A minibinder against a Cellvibrionaceae tetratricopeptide repeat protein

The target is a tetratricopeptide repeat protein from Cellvibrionaceae.

Target sequence: MELKILIEEADRFYKLGLLSDAEGKYRKIIEKYPDYYEAWLKMGNIFIRTDQLDAAVLAYETCTAQAPEDVRCWNNLALARVKQGVHTLDNGKSKVLVGTQAYMDLDEFQVKLIKILSSE

Starting binder sequence: MSELLEAFKIAIEKIDDPSLARAKLEKTLSKLSKYARKARKNGLKLSPEDEEKMILLNEMIMYVDDKLMRQ

This is the structural model for those sequences.
Amino acid sequence: MELKILIEEADRFYKLGLLSDAEGKYRKIIEKYPDYYEAWLKMGNIFIRTDQLDAAVLAYETCTAQAPEDVRCWNNLALARVKQGVHTLDNGKSKVLVGTQAYMDLDEFQVKLIKILSSE
Amino acid sequence: MSELLEAFKIAIEKIDDPSLARAKLEKTLSKLSKYARKARKNGLKLSPEDEEKMILLNEMIMYVDDKLMRQ
């Protein structure tokens, strides 16, 4: 069964931490079997690991569109978007002087978002 | 997963900045990845022991990356 073989190969690379190889294999699966939404979930996970946050969000969004009943797609999308919020607050902090109330307010809110990420 | 991974997780939670630990894990996994690619190029498969080691190292790096995000 061709799809099963492709999935097993991709998953093995992913488990081994060979993320570039795993990404390539999951892309091949998507090209041949566009309905296999779990490849988008795995690609999103790879993009998180390689600090490609915007690409991760797009992959997870595709996952939610194809499988709206799969909780993993929604949860990972939500977490990726909270991580985007943390980066937004990093940008805001870089635009104000350290030690000002504006900086402290941004930092305080950022700490709250980070706590959400750690609580799972 | 092994008791080793769980012990590693406990140790990492006690460290303020696990960046050095991540760098050491990444260096070790990179060496094994090079070995794995050479073996594959020559038509050979990784030993089960080497494969388990790569999986463990990958899981450890994933855990450290999660902790770094929480900071």

All structures here are computed, and the effect of each replacement is likewise inferred from prediction rather than measured.

The first variant carries p.Asn58Arg, in helix 3 of a starting binder that the prediction cannot place reliably on the target. It comes out behind in the prediction and is just as hard to place, so no contacts explain the difference. The starting design remains the reference.

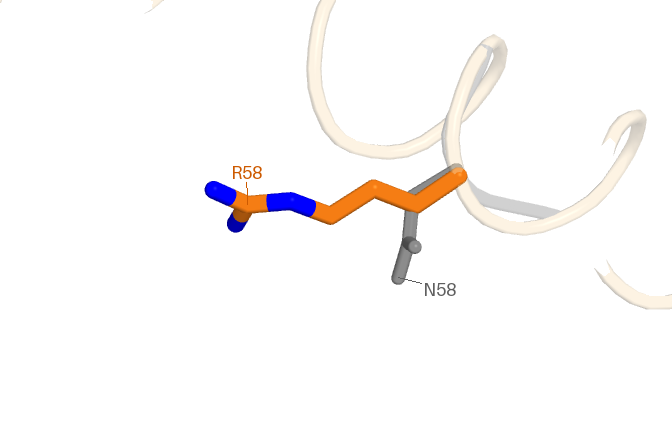
The p.Asn58Arg site, with the old side chain gray and the new one orange; target residues are blue in close-ups, but none is near enough to appear here. These views use one predicted model apiece and draw its polar contacts as dashes; the discussion ignores those that don't recur across predictions.

Next come p.Leu44Tyr, in a loop, and p.Met69Trp, in helix 3, where neither old residue has contacts that can be trusted. This is a better predicted binder and becomes the reference. Trp69 lies against target Ile48 and Lys83, and its backbone hydrogen-bonds to that lysine, while Tyr44 finds no consistent partner. The broad indole plausibly anchors the binder, though the two replacements cannot be judged separately.

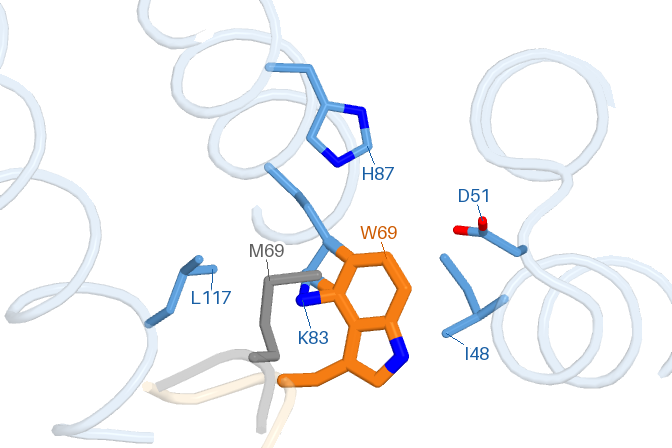
The p.Met69Trp replacement beside target Ile48, Lys83 and Leu117.

Two polar residues of helix 3 change in p.Glu51Val and p.Asn58Glu. Binder Glu51 forms a salt bridge with target Arg12 and rests on Leu16. Asn58 hydrogen-bonds to target Arg49 and the backbone of Tyr14 and Lys15, and also lies against Leu16 and Gly17. The variant falls far behind in the prediction, with no reliable placement. Valine cannot form the salt bridge, and glutamate lacks the amide that donates hydrogen bonds to backbone carbonyls, so either could be responsible.

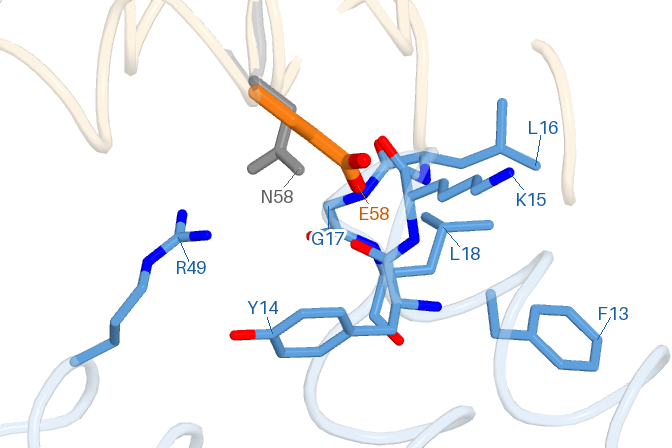
The p.Asn58Glu replacement by target Tyr14 to Gly17 and Arg49.

With p.Ile55Phe and p.Gln71Asp, the residues replaced are an isoleucine resting on target Lys15 and Leu16 and a terminal glutamine that grazes target Ile114 and Ser118. The result is a poorer predicted binder whose position is uncertain. A rigid ring may fit badly at 55, but the added negative charge could also matter.

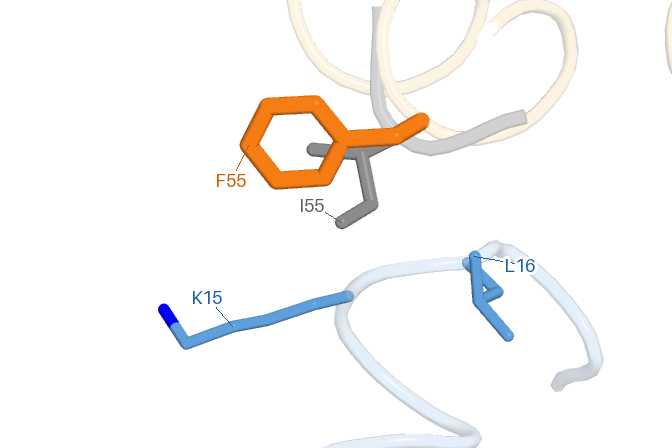
The p.Ile55Phe replacement next to target Lys15 and Leu16.

In helix 2, p.Ser33Met replaces a serine that only brushes target Leu18. It comes out ahead in the prediction and is carried forward. Met33 reaches target Gly17 and Leu18, probably covering nonpolar surface that serine leaves open. Elsewhere, Trp69 gains target Leu117, while binder Met54 loses target Leu18, Asp65 its salt bridge to target Arg49, and Arg70 a backbone hydrogen bond to target Ser118. The benefit may therefore not be purely local.

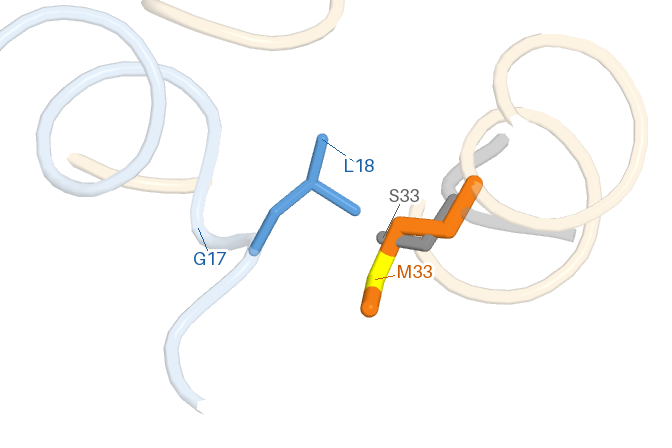
The p.Ser33Met replacement with target Gly17 and Leu18.

The following variant combines p.Met33Ala with p.Trp69Met. Met33 covers target Gly17 and Leu18, and Trp69 now sits among target Ile48, Leu79, Ala80, Lys83 and Leu117. Predicted binding is poorer. Ala33 hardly reaches Leu18, and Met69 keeps only Lys83 and Leu117. Binder Met54 regains target Leu18, but Arg70 lets go of target Leu117. Reduced nonpolar packing is the likely cost, though its division between the sites is unknown.

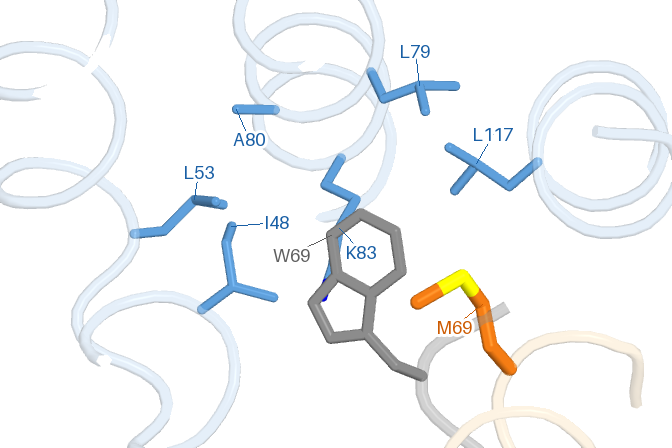
The p.Trp69Met replacement among target Ile48, Leu79, Ala80, Lys83 and Leu117.

Back in helix 2, p.Leu32His changes a residue with no consistent target contact, and p.Arg40Gln an arginine that lies on target Phe13 and forms a salt bridge with Asp21. The pair comes out ahead in the prediction, and both join the reference. Gln40 keeps Phe13 without the salt bridge, and His32 has no steady partner, so the contacts do not explain the gain.

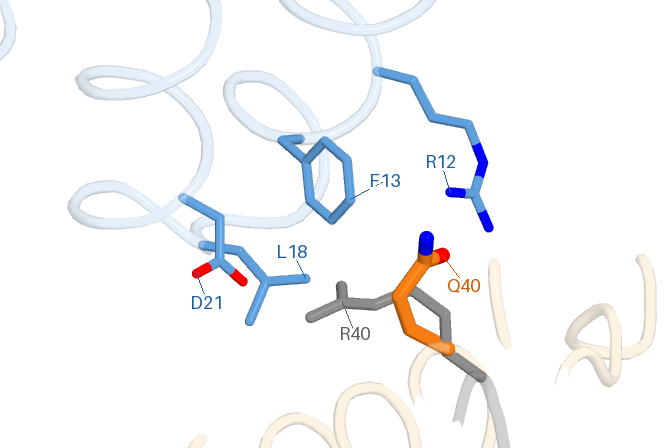
The p.Arg40Gln replacement near target Phe13 and Asp21.

Two methionines of helix 3 are exchanged in p.Met54Trp and p.Met62Val. Met54 rests on target Leu16, and Met62 on target Arg49. This is a much poorer predicted binder, without a dependable position on the target. Tryptophan may crowd the leucine, or the short, branched valine may fail to reach the arginine and suit the helix less well.

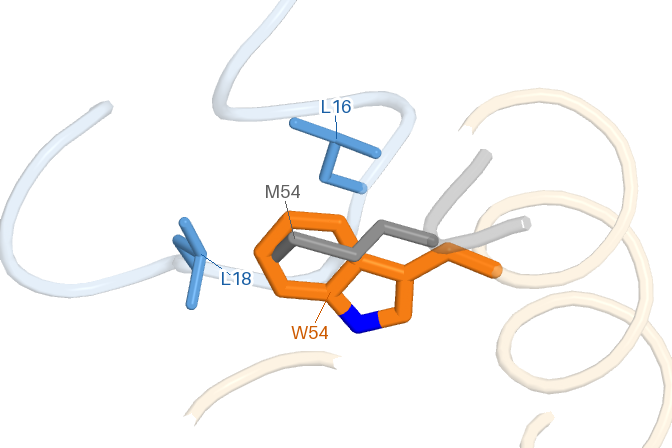
The p.Met54Trp replacement beside target Leu16 and Leu18.

Another variant pairs p.Leu46Trp, at a loop residue just touching target Arg12, with p.Trp69Thr, at the indole lodged around target Leu79, Lys83 and Leu117. The prediction puts it far behind and no longer settles on a placement. Threonine could cover little of the indole's patch, although extra bulk at 46 may contribute too.

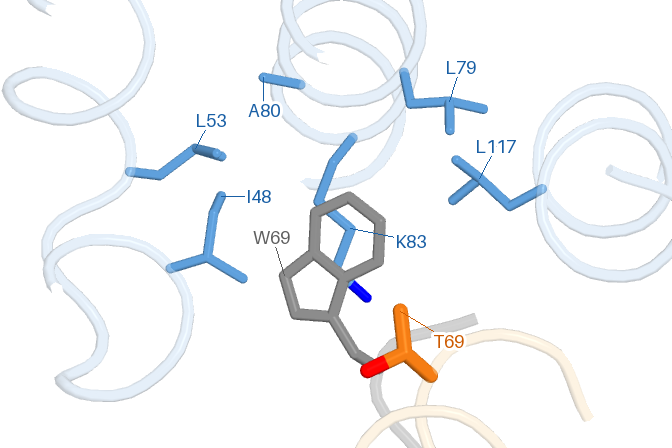
The p.Trp69Thr replacement facing target Ile48, Leu79, Lys83 and Leu117.

The replacements p.Glu51Gln and p.Trp69Phe are chemically conservative, affecting the glutamate paired with target Arg12 and that same tryptophan. The variant is a far poorer predicted binder and cannot be placed with confidence. Glutamine keeps the length but not the charge, and phenylalanine offers a smaller ring, so both ends of the interface may be weakened at once.

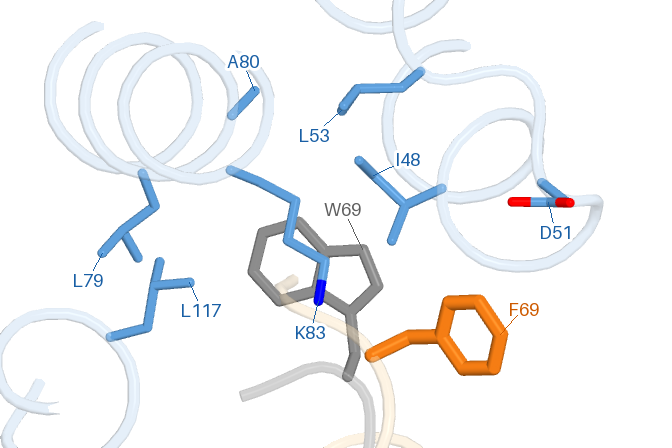
The p.Trp69Phe replacement with target Ile48, Leu79, Lys83 and Leu117.

On its own, p.Glu51Asp shortens by one methylene the side chain that bridges to target Arg12 and leans on Leu16. It comes out far behind in the prediction. Binder Asp51 still makes the salt bridge but misses the leucine, and Gln40 loses target Phe13. Charge alone appears insufficient: glutamate's length probably lets it pair and pack at the same time.

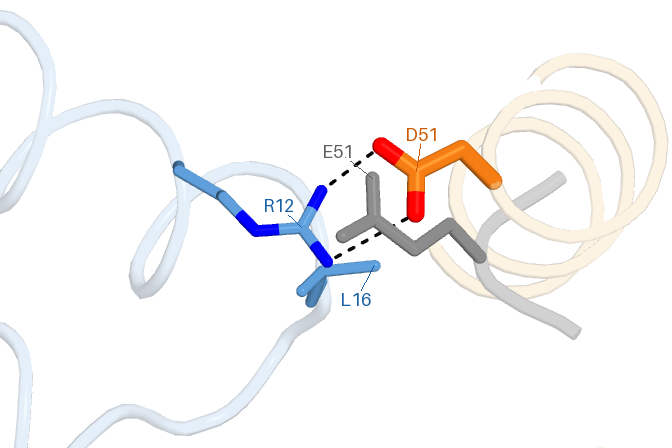
The p.Glu51Asp replacement by target Arg12 and Leu16.

Near the binder's C terminus, p.Trp69Gln and p.Arg70Thr replace the indole packed around target Lys83 and an arginine that lies on target Leu117 and hydrogen-bonds to its backbone. Predicted binding is much poorer, and no convincing placement remains. Smaller polar side chains presumably cover this largely nonpolar patch badly, though neither is tested alone.

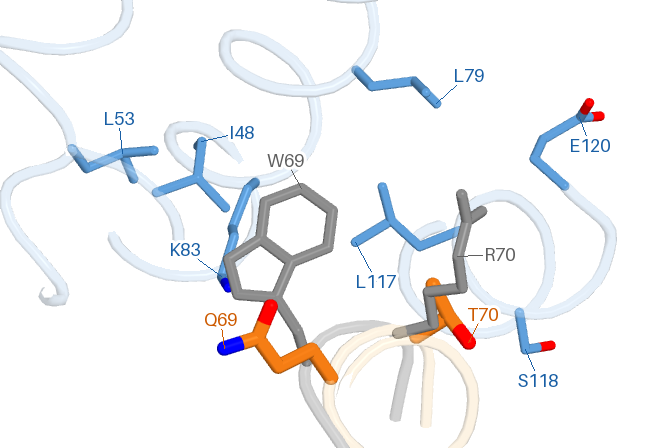
The p.Trp69Gln and p.Arg70Thr replacements near target Lys83, Leu117 and Ser118.

In p.Met33Asn and p.Met62His, polar residues replace the methionines touching target Leu18 and Arg49, respectively. This variant is a better predicted binder and takes over as the reference. His62 still lies on Arg49, whereas Asn33 has no steady contact. Binder His32 now hydrogen-bonds to the backbone of target Leu16 and rests on Gly17, and the backbone of Tyr44 hydrogen-bonds to target Arg12. In exchange, binder Arg37, Gln40 and Trp69 lose target Asp21, Phe13 and Ile48, respectively. The gain may come from this resettling, and methionine at 33 is evidently dispensable in this setting.

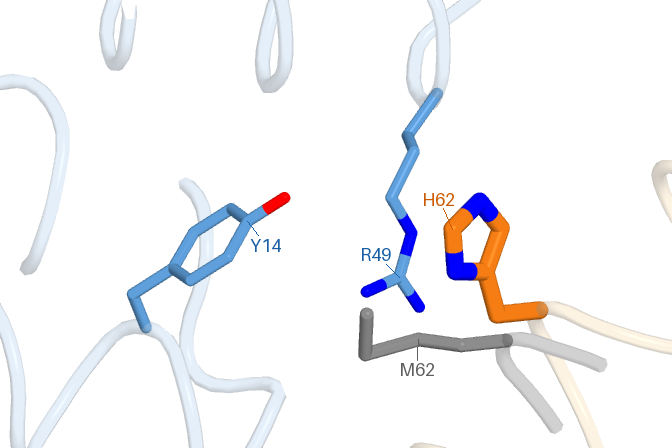
The p.Met62His replacement beside target Tyr14 and Arg49.

Larger side chains arrive with p.Ala36Leu, at a helix 2 alanine grazing target Leu18, and p.Leu46Trp, at the loop leucine now resting on target Leu16. The variant comes out behind in the prediction. Both new residues pack against Leu18, and Trp46 keeps Leu16, but Tyr44 loses its hydrogen bond to target Arg12. The added bulk may nudge the loop out of position.

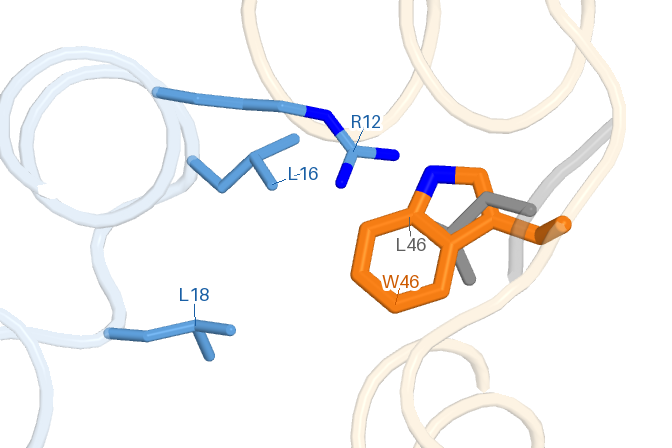
The p.Leu46Trp replacement with target Arg12, Leu16 and Leu18.

The single replacement p.Glu51Arg reverses the charge of the residue that contacts target Arg12 and Leu16. It gives a poorer predicted binder. The binder shifts, putting Arg51 against target Leu97 and Val98. Trp69 trades target Val86 for Ile48, Leu79 and Ala80, while Tyr44 and Arg70 lose their links to target Arg12 and Ser118. Repulsion between Arg51 and target Arg12 plausibly drives the move.

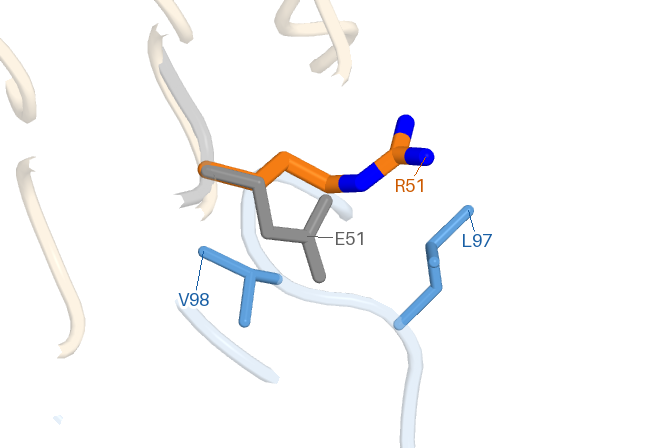
The p.Glu51Arg replacement next to target Leu97 and Val98.

Next, p.Leu46Tyr and p.Ile55Leu alter the residues lying on target Leu16 and Lys15, respectively. In the prediction this pair lands far behind. Tyr46 keeps Leu16 and Leu55 now touches it as well as Lys15, but binder Glu51 loses its hold on that leucine. The new side chains may be displacing the glutamate, a loss of packing also seen with aspartate at 51.

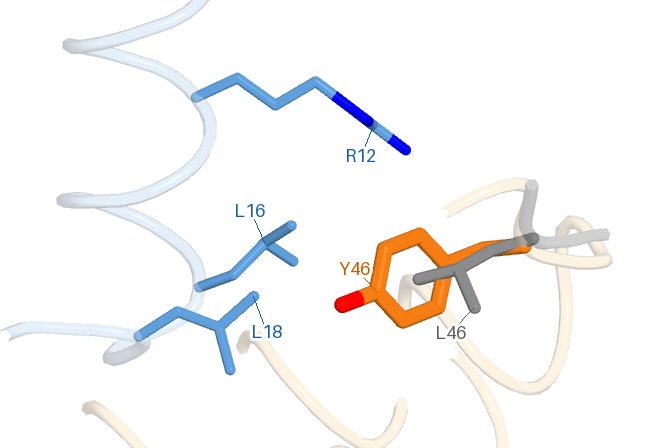
The p.Leu46Tyr replacement near target Arg12, Leu16 and Leu18.

With p.Arg70Met, an arginine resting on target Ser118 becomes uncharged. The variant comes out about level in the prediction, and the reference keeps Arg70. Met70 touches target Leu117 as well as Ser118, suggesting that a long side chain serves here with or without a charge.

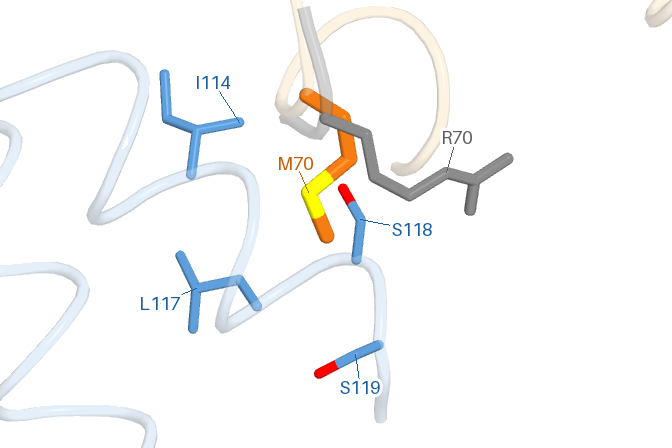
The p.Arg70Met replacement by target Leu117 and Ser118.

A further variant joins p.Leu46Tyr to p.Glu51Gln. Both old residues touch target Leu16, and the glutamate also pairs with target Arg12. It is a much poorer predicted binder. Both new residues still reach Leu16, and Tyr46 adds Arg12, but the salt bridge is gone. That loss is a likely cause, although Tyr46 also appears in an earlier large setback.

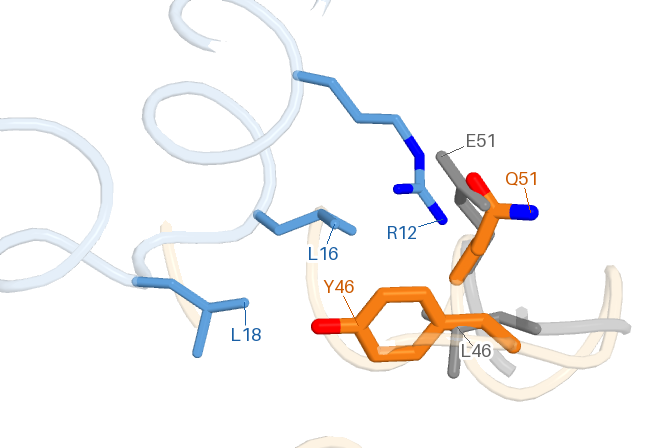
The p.Leu46Tyr and p.Glu51Gln replacements with target Arg12, Leu16 and Leu18.

The replacements p.Asn58Ser and p.Trp69Thr shrink the asparagine bonded to target Tyr14, Lys15 and Arg49 and the tryptophan now lying on target Lys83, Val86 and Leu117. The variant comes out behind in the prediction. Ser58 retains only the hydrogen bond to Arg49, and Thr69 has no consistent contact. Both seem too small to do their predecessors' work.

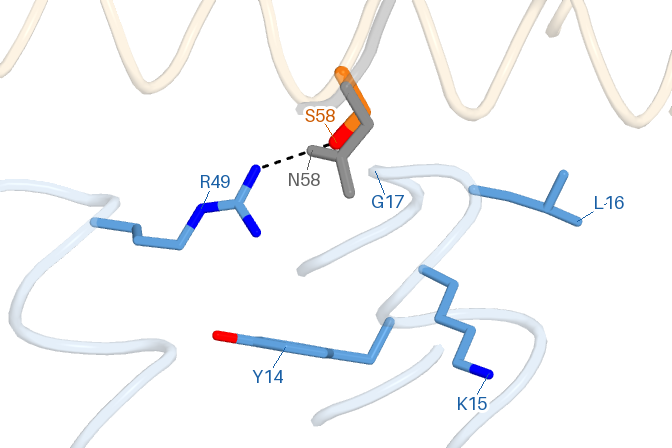
The p.Asn58Ser replacement beside target Tyr14 to Gly17 and Arg49.

The best design overall is thus the reference carrying p.Leu32His, p.Met33Asn, p.Arg40Gln, p.Leu44Tyr, p.Met62His and p.Met69Trp. It is a far better predicted binder than the start, with a confidently modelled interface.

Final binder sequence: MSELLEAFKIAIEKIDDPSLARAKLEKTLSKHNKYARKAQKNGYKLSPEDEEKMILLNEMIHYVDDKLWRQ

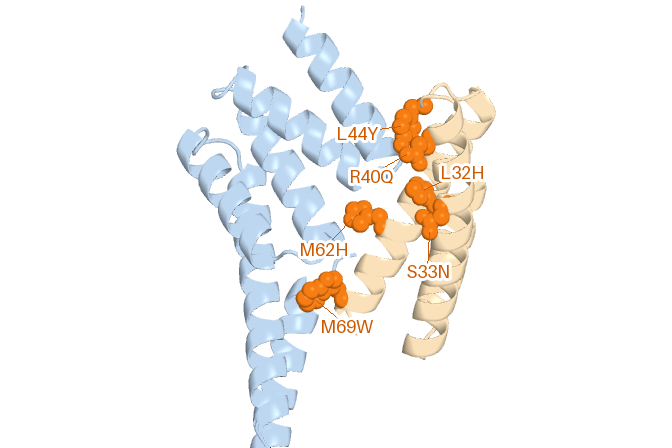
The final complex, with the target pale blue, the binder pale orange and side chains that differ from the start as orange spheres.

The predictions favor a binder that holds two parts of this target. Around target Arg12 to Leu18, the clearest preference is for glutamate at binder position 51, with the charge to pair with Arg12 and the length to pack on Leu16. Asparagine at 58 supplies an amide for the target's backbone at Tyr14 and Lys15 and also bonds to Arg49, against which binder His62 rests. Medium-sized nonpolar side chains, binder Leu46, Met54 and Ile55, cover target Lys15, Leu16 and Leu18. Binder His32 bonds to the backbone of target Leu16, and Tyr44 packs on target Phe13 and Leu18 and hydrogen-bonds to Arg12 and Asp21.

At the second patch, target Lys83, Val86 and Leu117, the predictions favor a large aromatic side chain, tryptophan, at binder position 69, while 70 accepts arginine or methionine. They disfavor shortening Glu51 or reversing its charge, and, on evidence from paired replacements only, neutralizing it, replacing Asn58, shrinking Trp69 or crowding the area around target Leu16 with aromatic rings at binder positions 46, 54 or 55.